The target was the thiamine biosynthesis protein ThiS from Saccharospirillaceae.

Target sequence: MVTVSFTENLQKHLRCDAVTVKPGTLDEVLAQVFEDYPSLAGYVLDDQGELRKHVMLAIDQQLVQGALPRGQRLDQGSRLHIMQALSGG

Starting minibinder sequence: LREIIKIVKELINDINNFIPGVKKSARKTFKKVGDKFDKMEKVIKKMKNPKMLQKYLDWMKDIKNDSPPDDDETLYDLLDILKFVLSQLQ

Predicted structure:
């Protein structure tokens, strides 16, 4: 199983909590997360399906901004941490 | 690595000590954070594998620079990121 977690500020804003999902590509993992929390998709992805500004993913210890590596596999025991700055700068 | 952990802990402490709702306190904390980001960057540039930490630092600097210099919510966003970074280093 893959563990998906969120920063504390994001959890409070969207009332989401860490979930476990089936291993797969990043695209498949995110689809499972968005099935559980549909409103989260608009906060994480733009209308082209790429990461929004001020969003960063940590896949284990790999950091992802901007271009989403959709075909990258997340194996059994992988961790995905979704971070978003919600500041209204 | 140990020097980075020390700086990250100091950053977390600085943000935890600001007085919410007091703009003078937030501005002082923003300055402390900026100074320590500069210190952190100098240490990162000496590392064998600086890429991951530099990415975090660049992101945090962008967040800070895109905000008013006394915005409490920006400090809380930075705190969340710093706590995650610390967890990855320990």
């Amino acid at each position: 199983m893959v563990t998906v977690s969120f920063t504390e500020n994001l959890q409070k804003h969207l009332r989401c909590d860490a979930v476990t999902v089936k291993p797969g590509t990043l695209d498949e993992v995110l689809a499972q997360v968005f099935e559980d929390y549909p409103s989260l998709a608009g906060y994480v992805l733009d209308d082209q399906g790429e990461l929004r500004k001020h969003v960063m993913l940590a896949i284990d210890q790999q950091l992802v901004q901007g271009a989403l590596p959709r075909g990258q596999r997340l194996d059994q025991g992988s961790r995905l941490h979704i971070m978003q700055a919600l500041s209204g700068g | 690595l140990r020097e980075i952990i020390k700086i990250v802990k100091e950053l977390i402490n600085d943000i935890n000590n600001f007085i919410p709702g007091v703009k003078k306190s937030a501005r002082k904390t923003f300055k402390k954070v900026g100074d320590k980001f500069d210190k952190m960057e100098k240490v990162i540039k000496k590392m064998k594998n600086p890429k991951m930490l530099q990415k975090y630092l660049d992101w945090m600097k962008d967040i800070k620079n895109d905000s008013p210099p006394d915005d409490d919510e920006t400090l809380y966003d930075l705190l969340d990121i710093l706590k995650f970074v610390l967890s990855q280093l320990q």

All structures and outcomes here were computed predictions, and no affinity was measured.

## Trial 1: Trp59Lys/Glu73Leu/Asp80Glu

The binder substitutions Trp59Lys/Glu73Leu/Asp80Glu were predicted to be deleterious, so the starting design remained the parent sequence. Trp59, in the binder's third helix, had rested against target His54, Val55, Met56 and Met83. In the fourth helix, Glu73 had only grazed the target, while Asp80 had hydrogen-bonded to the backbone of target Asn9. The variant could not be placed reliably. A charged lysine on a largely nonpolar patch was a plausible cause, though its effect was not isolated.

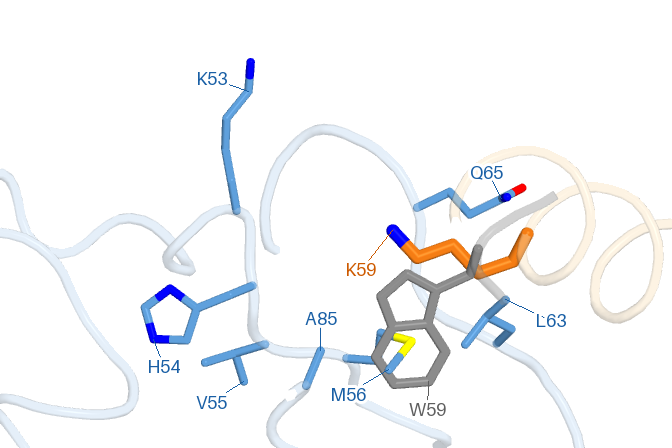
Trp59Lys is shown near target His54, Val55 and Met56, with the old side chain in gray, the new one in orange and target residues in blue. The close-ups each come from a single predicted structure, whose polar contacts are dashed; only those that persist from model to model count as bonds in the text.

## Trial 2: Glu73Met/Phe84Trp

Glu73Met/Phe84Trp was predicted to be neutral and was not kept. Met73 settled against target Ser87, which the glutamate had scarcely reached. Farther along the fourth helix, Trp84 covered the same target strand residues as the phenylalanine: Ala58, His81 and Met83. The site apparently had room for a larger ring.

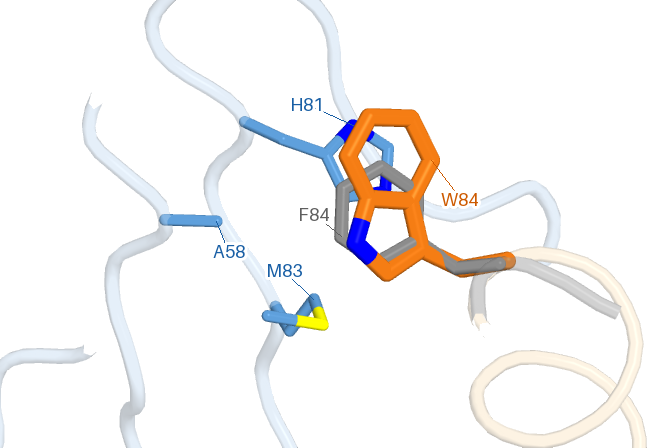
Phe84Trp is shown with target Ala58, His81 and Met83.

## Trial 3: Glu73Met

Alone, Glu73Met was also predicted to be neutral. A glancing approach to target Asn9, Leu86 and Ser87 again became packing against Ser87, without a discernible benefit. Comparison with the previous trial suggested that Phe84Trp had also made little difference in this background. The parent sequence was unchanged.

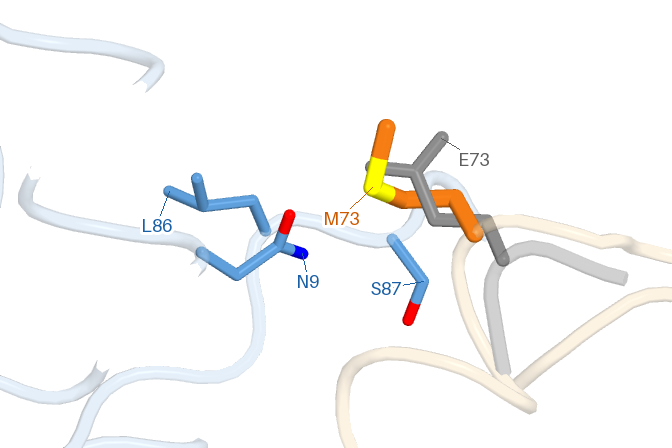
Glu73Met is shown beside target Asn9, Leu86 and Ser87.

## Trial 4: Asp77Tyr/Asp80Leu

Predicted to be harmful, Asp77Tyr/Asp80Leu was discarded. Asp77, in the binder's fourth helix, had hydrogen-bonded to target Asn9 and to the backbone of target Leu86 and Ser87. Asp80 had bonded to the backbone of target Asn9, despite lying near the negative charge of target Glu8. No dependable complex emerged for the variant. Short carboxylates accept backbone hydrogen bonds well, and their loss probably outweighed any relief of charge repulsion.

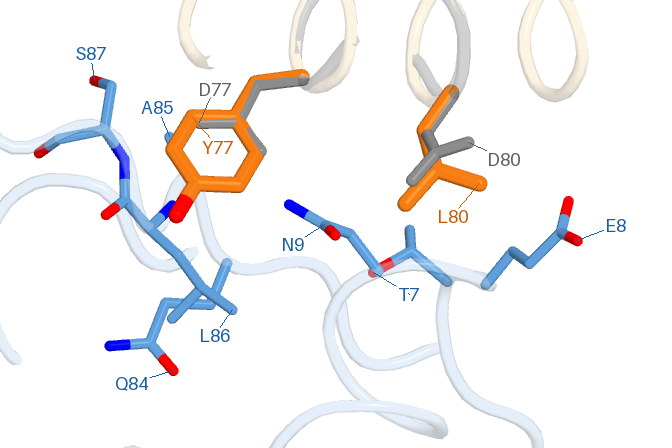
Asp77Tyr/Asp80Leu is overlaid on the parent's pose, with target Glu8, Asn9, Leu86 and Ser87.

## Trial 5: Tyr56Trp/Asp77Val/Asp80His

Tyr56Trp/Asp77Val/Asp80His was predicted to be deleterious, and the parent sequence stood. Binder Tyr56, in the third helix, had lain against target Met56, Leu63 and Met83, but the variant's placement was too uncertain to assign new contacts. Both aspartates had again been removed, and a valine side chain cannot form hydrogen bonds. This suggested that the polar network mattered, although the bulkier Trp56 could also have contributed.

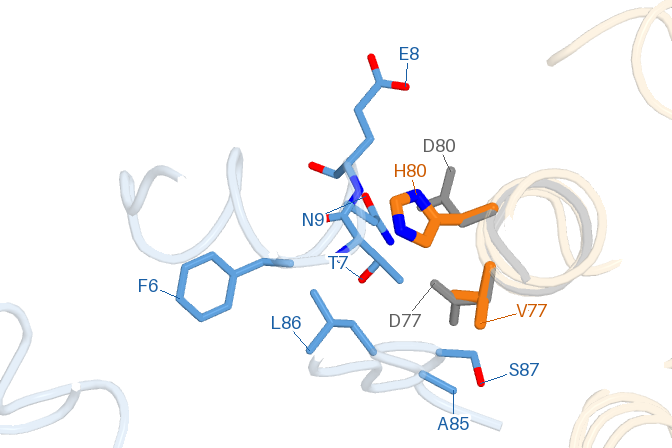
Asp77Val and Asp80His are overlaid on the parent's pose, near target Thr7, Glu8, Asn9 and Ser87.

## Trial 6: Met52Phe/Trp59Phe/Glu73Met

Met52Phe/Trp59Phe/Glu73Met was predicted to be beneficial and gave the new parent sequence. Phe59 preserved the tryptophan's contacts with target His54, Val55, Met56 and Met83, while Met73 lay against target Leu86 and Ser87. In the third helix, Phe52 only brushed target Gln61 and Leu63, where methionine had packed, and binder Lys55 lost its hydrogen bond to the target Leu63 backbone. Since Glu73Met alone had been neutral, the gain probably involved one or both phenylalanines, perhaps through a better fit of the smaller ring at position 59.

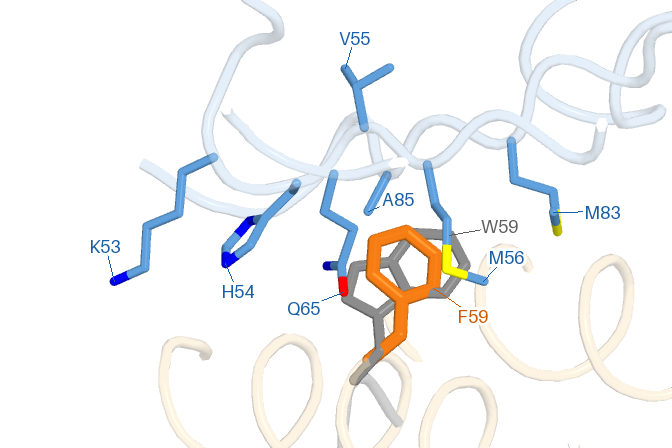
Trp59Phe is shown among target His54, Val55, Met56 and Met83.

## Trial 7: Gln88Glu

Gln88Glu was predicted to be harmless but offered no gain and was not retained. Near the end of the binder's fourth helix, Gln88 had made marginal contact with target Asp60, whereas Glu88 formed a salt bridge with target Arg79. The cost of drawing two charges partly out of water may have cancelled their attraction.

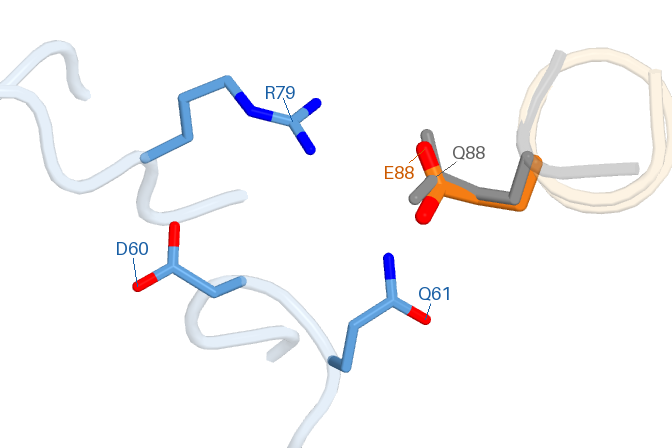
Gln88Glu is shown with target Asp60, Gln61 and Arg79.

## Trial 8: Leu1Ser

Leu1Ser was predicted to be strongly beneficial and was carried forward. Neither leucine nor serine at the binder's amino terminus made a persistent contact with the target, so the contacts did not explain the result. A small polar residue may suit a free chain end better, but that remained conjecture.

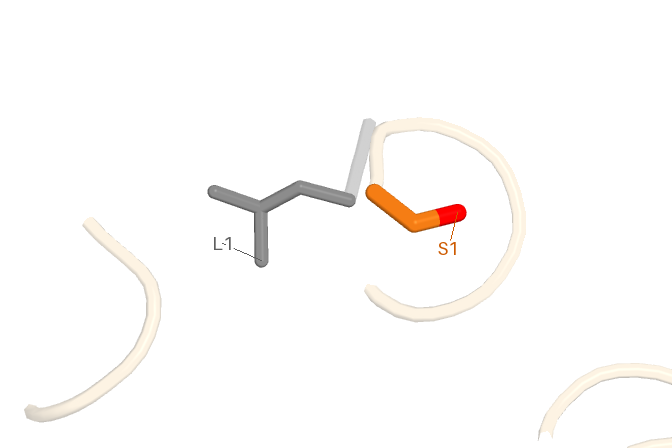
Leu1Ser is shown with no target residue near enough to be drawn.

## Trial 9: Lys55Arg/Asp66Tyr/Asp77Thr

The combination Lys55Arg/Asp66Tyr/Asp77Thr was predicted to be severely harmful and was dropped. Arg55 stayed against target Leu63 and added a hydrogen bond to its backbone. Asp66, also in the third helix, had formed a salt bridge with target Lys53 and a hydrogen bond with target His54. Tyr66 merely packed against these loop residues and target Gly88. Thr77 still bonded to target Asn9, but no longer to the backbone of Leu86 and Ser87.

Elsewhere, binder Asp62 and Ile81 gained contacts, while binder Ile63 and Met73 lost some. Removal of the aspartates' polar bonds seemed the likeliest explanation, although no substitution could be blamed individually.

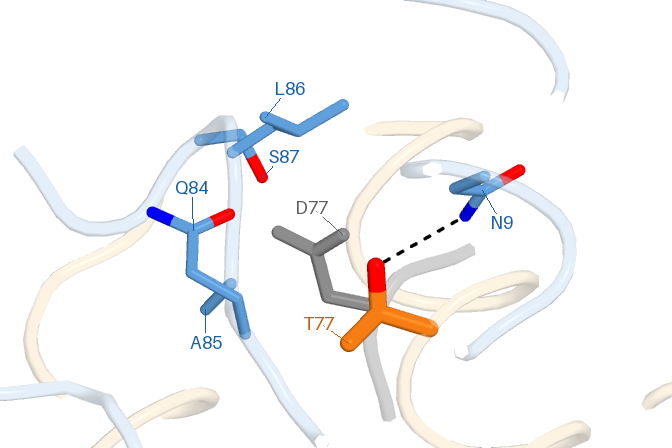
Asp77Thr is shown beside target Asn9, Ala85, Leu86 and Ser87.

## Trial 10: Tyr56Met/Phe84Trp

Tyr56Met/Phe84Trp was predicted to be helpful, and both substitutions entered the parent sequence. Binder Met56 kept the tyrosine's contacts with target Met56, Leu63 and Met83. Trp84 reached target Leu63 in addition to Ala58, His81 and Met83. Around them, target Gln61 gained packing from binder Phe52 and a hydrogen bond from binder Gln88, and binder Lys55 met target Met56, although binder Met73 left target Leu86.

Phe84Trp had appeared neutral in trial 2. The flexible methionine may have let the larger ring settle onto their shared hydrophobic patch, or it may have supplied the benefit itself.

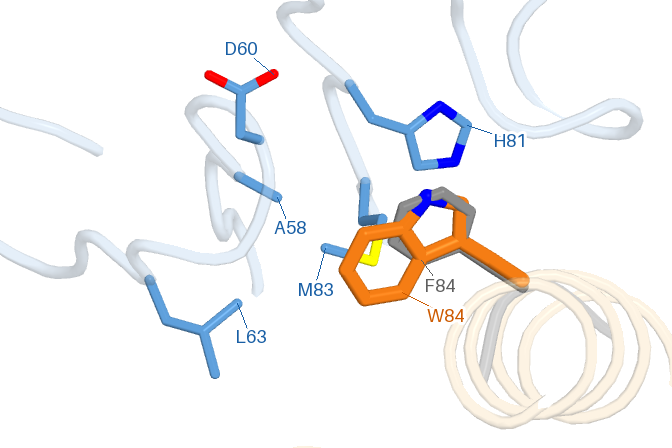
Phe84Trp is shown with target Ala58, Leu63, His81 and Met83.

## Trial 11: Lys39Val/Met73Glu

A strongly deleterious effect was predicted for Lys39Val/Met73Glu, which was rejected. Lys39, in the binder's second helix, had made no lasting target contact, and Met73 had rested on target Ser87. The variant had no reliable binding mode. Because glutamate and methionine at position 73 had fared alike in trial 3, the lost packing was an incomplete explanation. Valine, a poor helix former, may have disturbed the fold, or Met73 may have mattered more in this background.

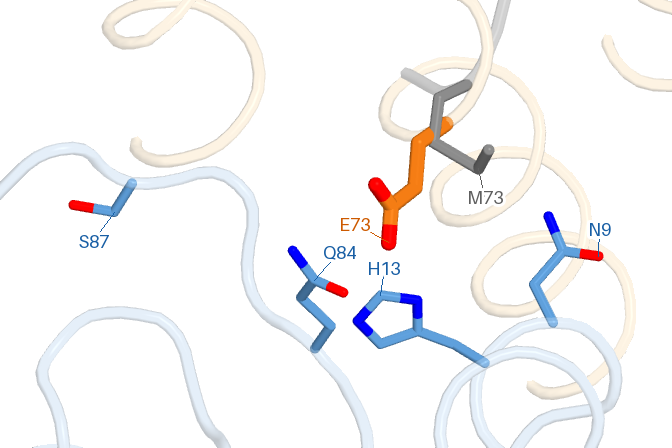
Met73Glu is shown near target Asn9, His13, Gln84 and Ser87.

## Trial 12: Met56Arg/Trp84Phe

Met56Arg/Trp84Phe was predicted to be very harmful, leaving the parent sequence in place. Binder Met56 and Trp84 had both contacted target Leu63 and Met83, and the variant could not be positioned with confidence. Phenylalanine at position 84 had served in earlier parents, so suspicion fell mainly on Arg56, which would have brought a charge onto nonpolar side chains unable to compensate for it.

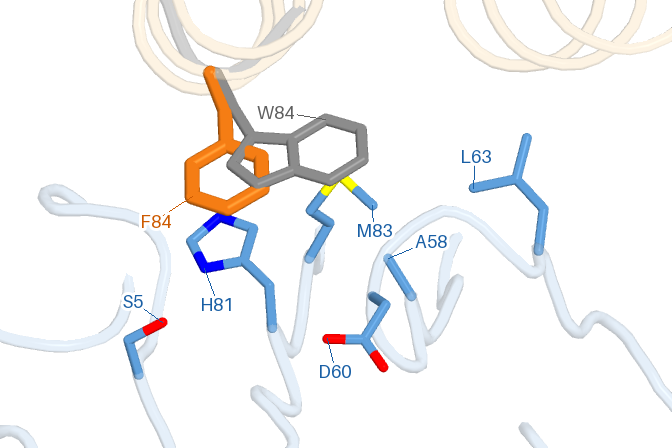
Trp84Phe is overlaid on the parent's pose, with target Ala58, Leu63, His81 and Met83.

## Trial 13: Tyr76Leu

The prediction for Tyr76Leu was neutral, and tyrosine was retained. Both side chains only skimmed target Asn9 from the binder's fourth helix, suggesting that the ring and its hydroxyl added little at this edge of the interface.

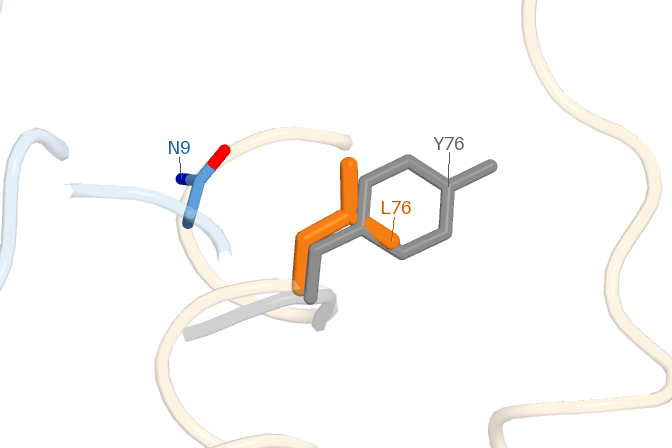
Tyr76Leu is shown beside target Asn9.

## Trial 14: Asp62Ser

Asp62Ser was likewise predicted to be neutral and was not adopted. Asp62, in the third helix, had hardly reached target His54, whereas Ser62 hydrogen-bonded to it through both side chain and backbone. Binder Lys55 also gained contact with target Gln65. The new bonds may simply have replaced comparable ones to water.

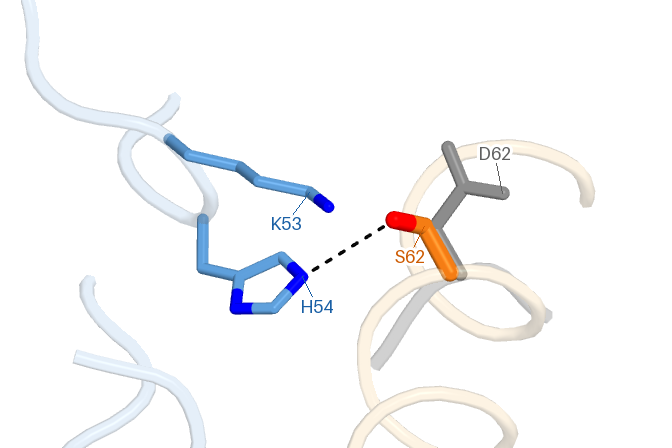
Asp62Ser is shown with target Lys53 and His54.

## Trial 15: Phe59Val/Trp84Ser

Phe59Val/Trp84Ser was predicted to be highly deleterious and was discarded. Phe59 had covered target His54, Val55 and Met56, and Trp84 had spanned target Ala58, Leu63, His81 and Met83. With both rings gone, no trustworthy arrangement of the complex was found. Valine and serine were probably too small to cover these surfaces, though their separate effects were unknown.

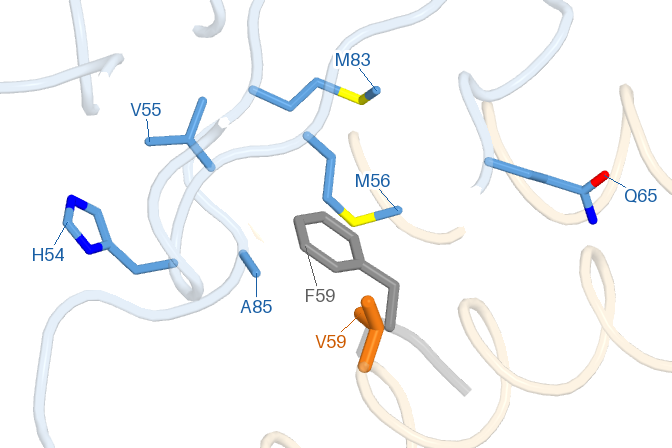
Phe59Val is shown near target His54, Val55, Met56 and Met83.

## Trial 16: Asp71Ser/Trp84Leu

Asp71Ser/Trp84Leu, predicted to be markedly harmful, was not kept. Binder position 71, in a loop, only grazed target Ser87 with either side chain. Leu84 held on to target Met83 but lost Ala58, Leu63 and His81. Binder Phe52 also lost its packing against target Gln61, while binder Met73 regained target Leu86. The shrunken footprint at position 84 was the likelier cause, implying that this site needed breadth as well as hydrophobicity.

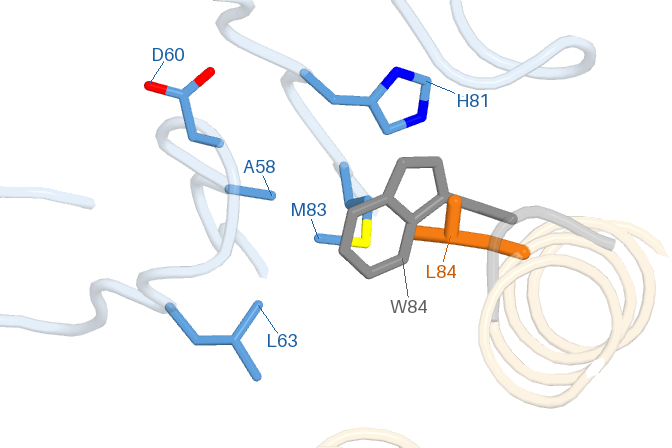
Trp84Leu is shown with target Ala58, Leu63, His81 and Met83.

## Trial 17: Phe52Tyr

Phe52Tyr was predicted to be harmless, with no advantage over the parent sequence. Either ring lay against target Gln61 and Leu63, and the added hydroxyl made no new hydrogen bond to the target. Phenylalanine stayed.

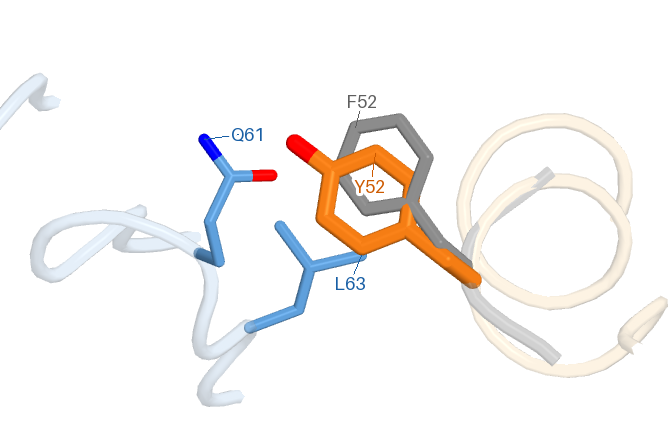
Phe52Tyr is shown beside target Gln61 and Leu63.

## The final design and the preferences of ThiS

The best design was the parent sequence established in trial 10. It carried Leu1Ser/Met52Phe/Tyr56Met/Trp59Phe/Glu73Met/Phe84Trp and was predicted to be far better than the start, with a confidently modelled interface.

Final sequence: SREIIKIVKELINDINNFIPGVKKSARKTFKKVGDKFDKMEKVIKKMKNPKFLQKMLDFMKDIKNDSPPDDDMTLYDLLDILKWVLSQLQ

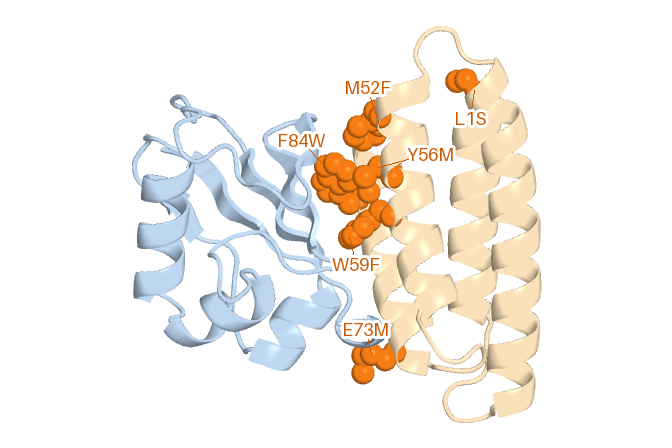
The whole final complex is shown with the target in pale blue, the binder in pale orange and side chains that differ from the start as orange spheres.

The predictions favored a hydrophobic face, built from the binder's third and fourth helices, over target Val55, Met56, Ala58, Leu63, His81 and Met83. Its best version had phenylalanine at binder position 59, tryptophan at 84 and methionine at 56. At the edges, either phenylalanine or tyrosine suited position 52, Lys55 lay against target Leu63, and Met73 met target Ser87.

They also favored keeping the binder's flanking aspartates: Asp66 for target Lys53 and His54, Asp77 for target Asn9 and the backbone of Leu86 and Ser87, and Asp80 for the backbone of target Glu8 and Asn9. Serine was strongly preferred to leucine at binder position 1, for reasons the interface did not reveal, whereas new polar bonds from Ser62 or Glu88 brought no predicted gain.

The changes to avoid, all inferred from variants with several substitutions, were a positive charge at binder position 56 or 59, small or nonaromatic side chains at 59 and 84, replacement of the flanking aspartates, and the pairing of Val39 with Glu73.